Client: Which surface of my target, a RidA family protein from Micromonospora craniellae, does this minibinder cover?

Target: MGYSRGIRVGNQIFVAGTTAIDANGKACAEDVGAQTDYVIRKIQATLRQLGGELHHVVSTVTHLTDLSYFDDYARMFQKYFGDITPVNTTVQAPLLRPDLLVEITATAVLVQSSDFTSSSTS

Starting binder: SLEELLRRLMQAYVDEARQAKSAEEFAEVFLRFMQRFASYRHSPVFEEYARKLYQVAKEKGFDLSKYIVEGDKYGQ

Backbone model:
Amino acid sequence: MGYSRGIRVGNQIFVAGTTAIDANGKACAEDVGAQTDYVIRKIQATLRQLGGELHHVVSTVTHLTDLSYFDDYARMFQKYFGDITPVNTTVQAPLLRPDLLVEITATAVLVQSSDFTSSSTS
Amino acid sequence: SLEELLRRLMQAYVDEARQAKSAEEFAEVFLRFMQRFASYRHSPVFEEYARKLYQVAKEKGFDLSKYIVEGDKYGQ
Repeated sequence: MGYSRGIRVGNQIFVAGTTAIDANGKACAEDVGAQTDYVIRKIQATLRQLGGELHHVVSTVTHLTDLSYFDDYARMFQKYFGDITPVNTTVQAPLLRPDLLVEITATAVLVQSSDFTSSSTS
Repeated sequence: SLEELLRRLMQAYVDEARQAKSAEEFAEVFLRFMQRFASYRHSPVFEEYARKLYQVAKEKGFDLSKYIVEGDKYGQ
């Protein structure tokens, strides 16, 4: 197919725009909350295949097809990312099929948090 | 034309991929391709050159499994 879902180079993982298409080629659900949940679980699976986890995500771009979906999308997004707090851009944009309501693109960085031994402590 | 220029720019990535000596070097080239041409990712020309890049990796026998998760037939 000539398309990459995820690419890891060094400590960075790039996950392509992900929608709620299931194994049968259909949207997994009609509501944006359920679609967002499925999208984030697909992103998580891709990260794990490449040695990452959701807490490594530093940036997301979300496309919503209708602004009225924002509250339900955001509620589900916060469930997964509320403590991770990636930078996020959310815009309205059409998607490839009318049954797809949300698309999320993610970038993760696999930092080796050194055990911080700071010489200046607060 | 714009399409002729775009094809020349994308071909440079295929040519660079032919110089890759490992799967990781190939993945680095492929990532730069994806990032440089992100605005064209749904276009037929982008898909054509992405396939050419994958063919280079196949011809060189690279195991991409630690570096790339391939998209499915639905573009996911």

Consultant: It covers the target's N-terminal loop and strands, plus a neighboring loop and helix. Binder helices 2 and 3 rest on this surface, while binder residues 67 to 71 pair with the target's backbone between Y3 and R8. All structures and outcomes here are computed, so real binding may differ.

Client: What does K73R do?

Consultant: It is predicted to leave stability about the same. This loop lysine only grazes target M1, and arginine finds no steady partner, although binder Q76 gains a hydrogen bond to target K42. The starting design remains the running best.

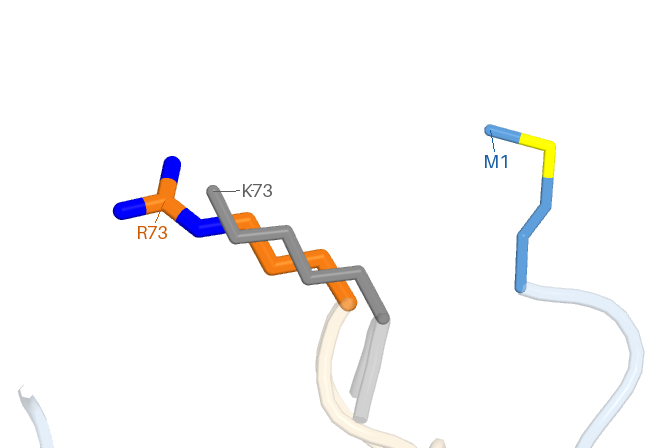
K73R near target M1, with the old side chain gray, the new one orange and the target blue. Each close-up shows one of several predicted models, with close polar atoms joined by dashes; some don't hold up in repeat predictions, and the text doesn't count them.

Client: And E28Y, in helix 2?

Consultant: No real change in stability is predicted, so it is set aside. Glutamate and tyrosine both lean on target V9, suggesting that a ring adds little there.

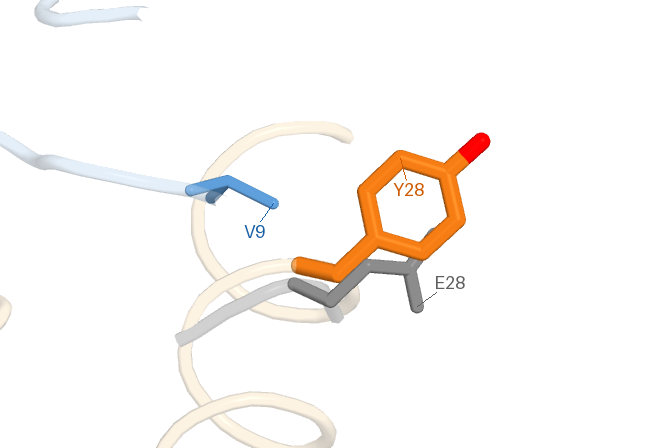
E28Y beside target V9.

Client: What about R41Q?

Consultant: It is predicted to stabilize the complex and becomes the running best. In the loop after helix 2, arginine lies against target Y3, whereas glutamine hydrogen-bonds to the backbone of target G17. The shorter, neutral amide may suit that backbone better. Binder M34 also gains contact with target F14, while binder Q76 loses its backbone bond to target R5.

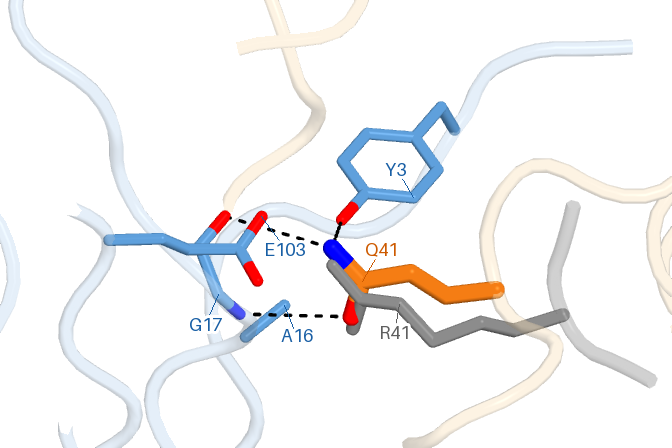
R41Q with target Y3, A16, G17 and E103.

Client: How does E28S/F30M/E47R/I68V fare?

Consultant: This mutant is predicted to stabilize the complex, and all its mutations carry forward. Binder M30 keeps phenylalanine's contact with target I7, the smaller S28 and V68 only brush the target, and R47 in helix 3 has no steady partner. Binder L31 also loses target F14, so the contacts don't explain the gain.

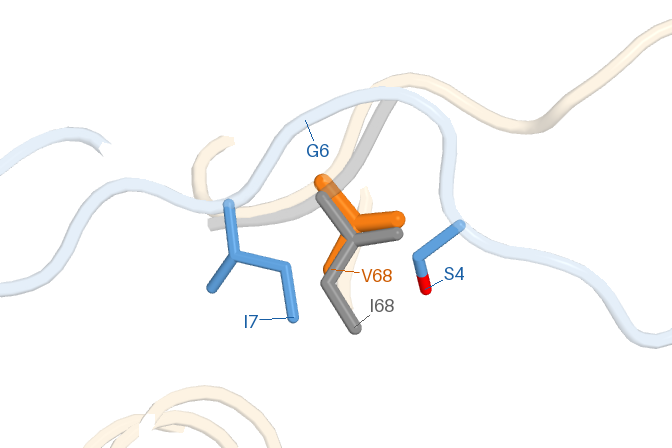
I68V with target S4, G6 and I7.

Client: And F46Y?

Consultant: The added hydroxyl is predicted to stabilize the complex, giving a new running best. Neither ring at this helix 3 position steadily touches the target. Binder V68 now settles against target S4, so the effect may be indirect.

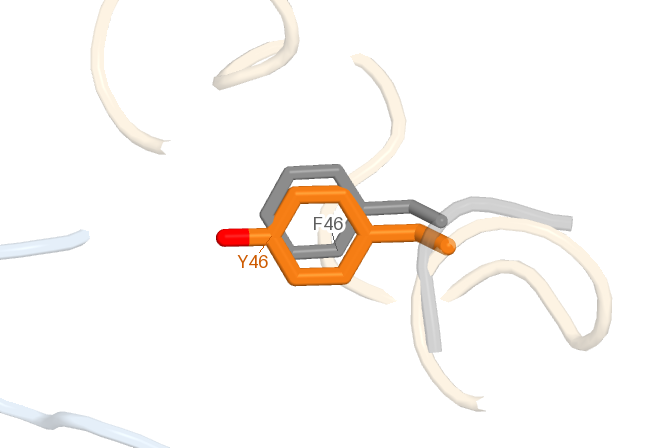
F46Y, with no target residue near enough to draw.

Client: What comes of F26L/F33Y/E70P?

Consultant: Predicted stability hardly moves, and the running best stays. Positions 26 and 33 in helix 2 make no lasting target contact, while P70 in the strand meets target M1. Gains elsewhere, including binder L31 against target F14, may offset losses such as binder M30 against target I7.

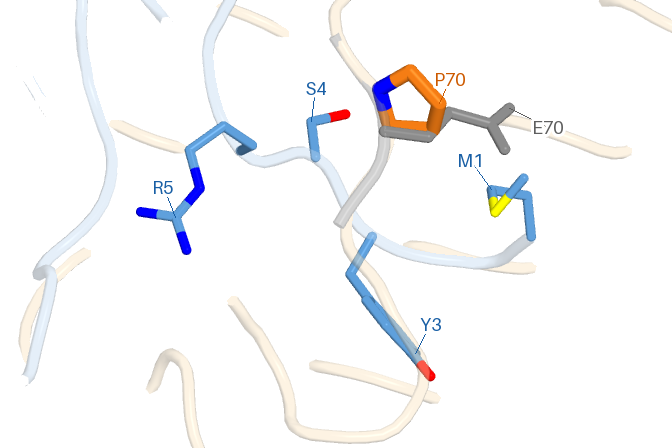
E70P with target M1, Y3, S4 and R5.

Client: And L31M/A50M/E70Q?

Consultant: Together they are predicted to stabilize the complex, and they join the running best. In helix 2, M31 keeps leucine's contacts with target I7, V9 and Q12 and adds R8. In helix 3, M50 rests on target G2, which alanine scarcely reaches, while position 70 stays peripheral. Long, flexible methionines plausibly fit this surface more closely, but no single mutation can take the credit.

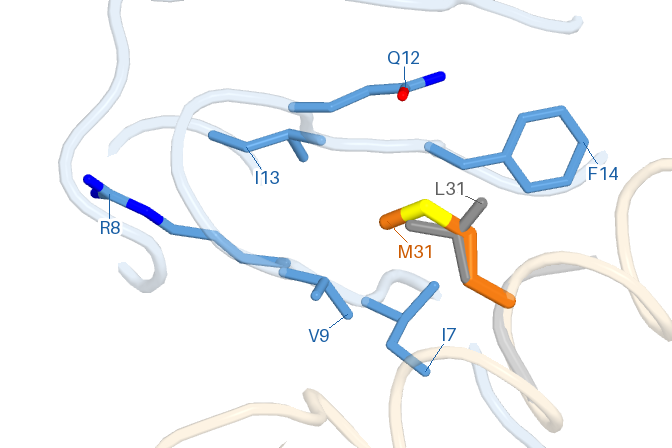
L31M with target I7, R8, V9 and Q12.

Client: What happens with M34K/A38V/R51G?

Consultant: It is predicted to destabilize the complex severely and is dropped. Binder M34 in helix 2 spans target S4, I7 and F14, but lysine retains only F14. Loop residue V38 just skims the target, and G51 loses a faint touch on target G2. A charge on a hydrophobic patch may be costly, and glycine may loosen helix 3.

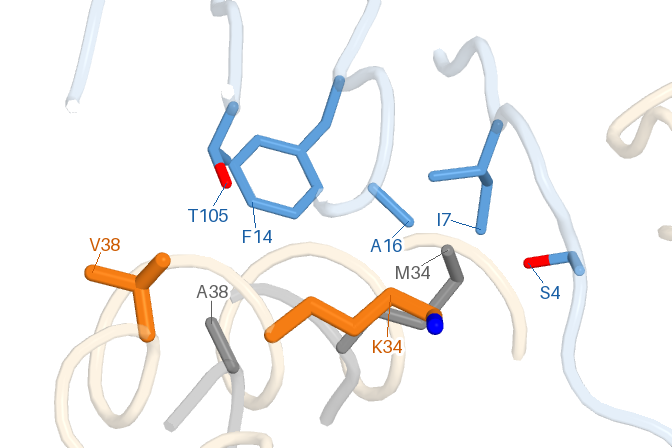
M34K/A38V with target S4, I7, F14 and T105.

Client: How about M31R/R47M/R51H/Q70H?

Consultant: A large destabilization is predicted, so the running best stands. Binder R31 still reaches target I7 and V9 and hydrogen-bonds to Q12, but it brings charge beside nonpolar side chains. M47 gives up the contact that R47 makes with target Y3 in the running best, and binder M50 loses target G2. Both histidines touch only lightly. Misplaced charge and lost packing could each contribute.

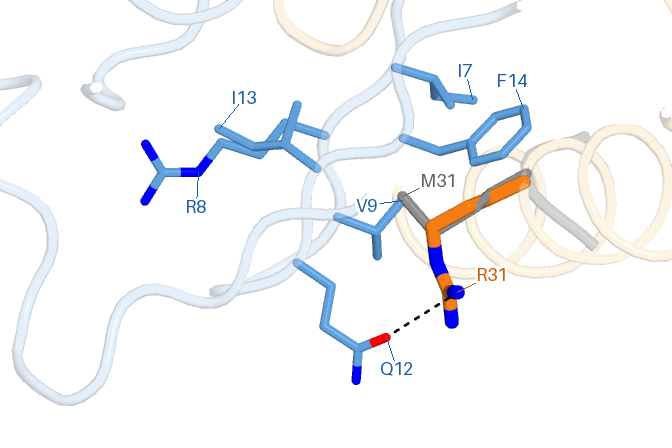
M31R with target I7, R8, V9 and Q12.

Client: What does M34G do alone?

Consultant: It is predicted to destabilize the complex and is not kept. Glycine loses target S4 and I7 and hardly reaches F14, while binder M30 also slips off I7. This suggests that methionine's nonpolar bulk matters, though glycine may weaken the helix too.

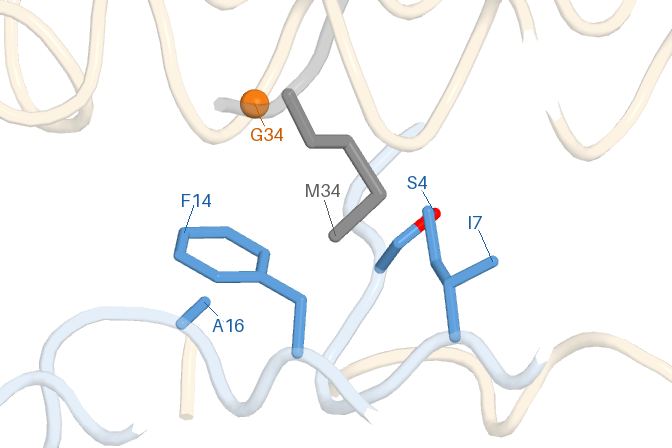
M34G with target S4, I7, F14 and A16.

Client: And Y54G?

Consultant: The complex is predicted to be about as stable as before. This helix 3 tyrosine touches target M1 and hydrogen-bonds to target S4. Glycine does neither, so those contacts appear dispensable. The running best keeps Y54.

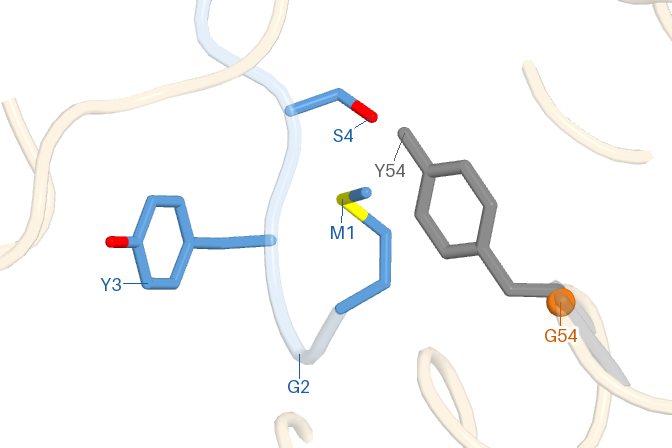
Y54G with target M1, G2, Y3 and S4.

Client: What about A27L/V68K/G71R/D72R?

Consultant: This mutant is predicted to destabilize the complex greatly and is discarded. It cannot be placed reliably, so its contacts are unknown. In the running best, V68 lies against target I7 and G71 pairs with the backbone of target Y3, while A27 and D72 make little or no contact. Long, positive side chains might disrupt that close pairing.

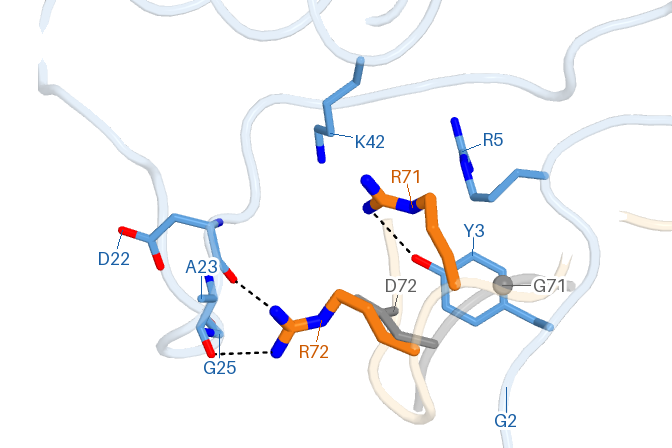
G71R/D72R with target G2, Y3, R5, D22 and K42.

Client: And M31T/Y54Q/V68Q/V69Y?

Consultant: Strong destabilization is predicted, with no dependable placement, and nothing carries forward. Binder V69 normally pairs with the backbone of target R5 and G6 and nestles against T46, Q49 and L50. Tyrosine may be too large there, while polar T31 and Q68 may cover target I7 poorly. Y54Q seems a less likely cause, since glycine is tolerated there.

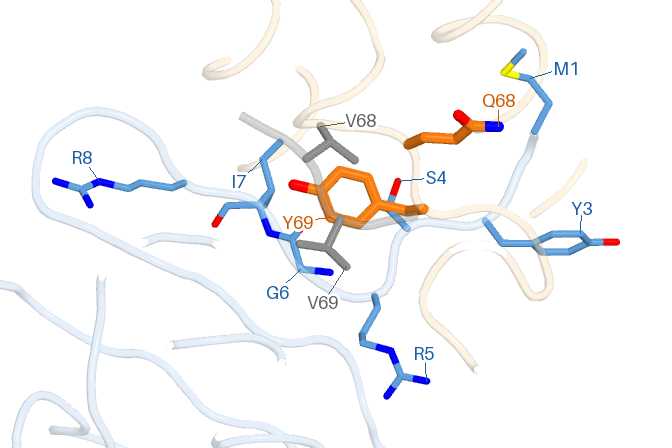
V69Y/V68Q laid onto the earlier design's pose, beside target residues M1 to R8.

Client: How does V69M/Q70N/G71L/Q76K do?

Consultant: It is predicted to destabilize the complex sharply, leaving the running best in place. The binder shifts: M69 keeps its backbone bond to target G6 but loses the one to R5, which N70 now hydrogen-bonds. Binder L71 pairs with target S4 instead of Y3. At the binder's tip, lysine loses glutamine's bonds to target R5 and T19 and its contact with I21. The altered pairing and released tip probably outweigh the new contacts.

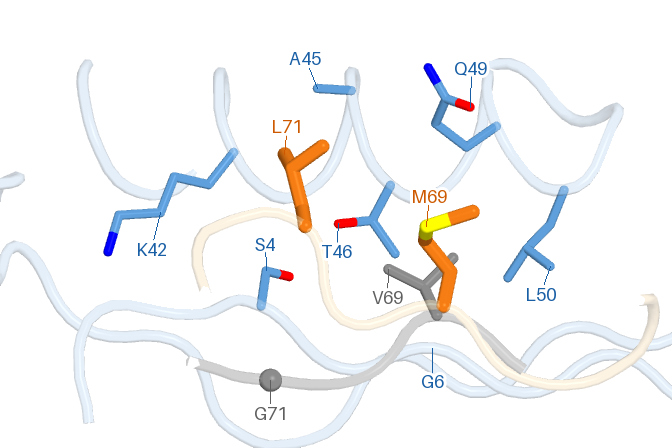
V69M/G71L with target S4, G6, K42, A45, Q49 and L50.

Client: What about E24P/Y54E/Y67R/Q76G?

Consultant: These mutations are predicted to destabilize the complex heavily and are left behind. No trustworthy arrangement emerges, so the cause is uncertain. Glycine removes the Q76 amide that sits by target T19, proline may disturb helix 2, and Y67R alters a residue paired with the backbone of target R8.

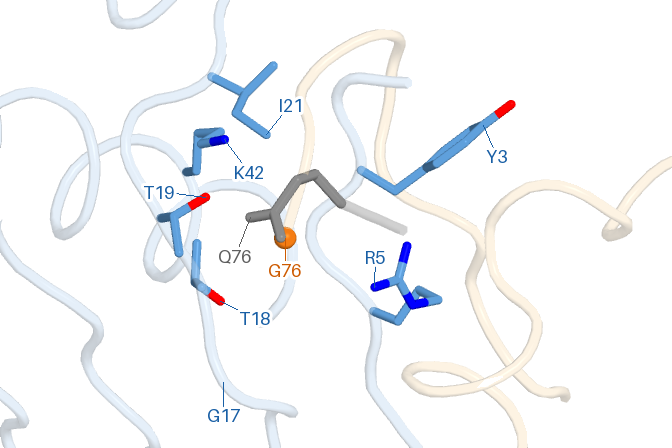
Q76G with target R5, T19 and I21.

Client: And R51W?

Consultant: It is predicted to be roughly neutral and is not adopted. This helix 3 arginine only grazes target G2, and tryptophan finds no lasting contact. Binder R47 gains a hydrogen bond to target Y3, with no evident benefit.

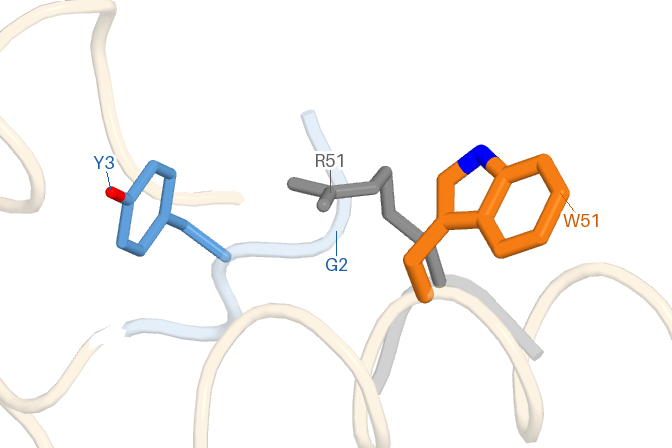
R51W near target G2 and Y3.

Client: Which design is best overall?

Consultant: The one carrying E28S/F30M/L31M/R41Q/F46Y/E47R/A50M/I68V/E70Q, which is predicted to form a far more stable complex than the start, with a confidently modelled interface.

Its sequence: SLEELLRRLMQAYVDEARQAKSAEEFASVMMRFMQRFASYQHSPVYREYMRKLYQVAKEKGFDLSKYVVQGDKYGQ

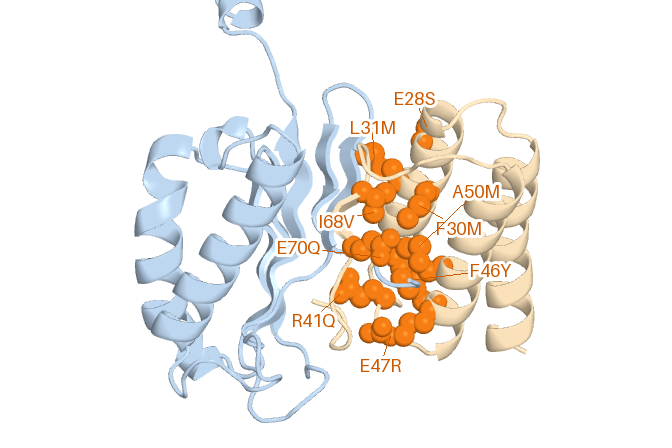
The final complex, with the target pale blue, the binder pale orange and side chains that differ from the start as orange spheres.

Client: So what does this target want from a binder?

Consultant: The predictions favor flexible, nonpolar side chains at binder positions 30, 31 and 34, covering target I7, V9 and F14, with the most direct evidence for M34. They also favor glutamine at 41, reaching the backbone of target G17, and tyrosine at 46, for unclear reasons. Binder R47 and M50 cover target Y3 and G2, though neither is tested alone.

Along the binder's strand and tail, they favor intact backbone pairing, compact valines at 68 and 69, glycine at 71, and glutamine at 76 bonding to target T19. That evidence comes from combined mutations, as does the case against positive charge at 31 or 34. Avoid stripping the side chain from 34 or crowding the paired strand. Binder positions 28, 51, 54 and 73 appear more forgiving.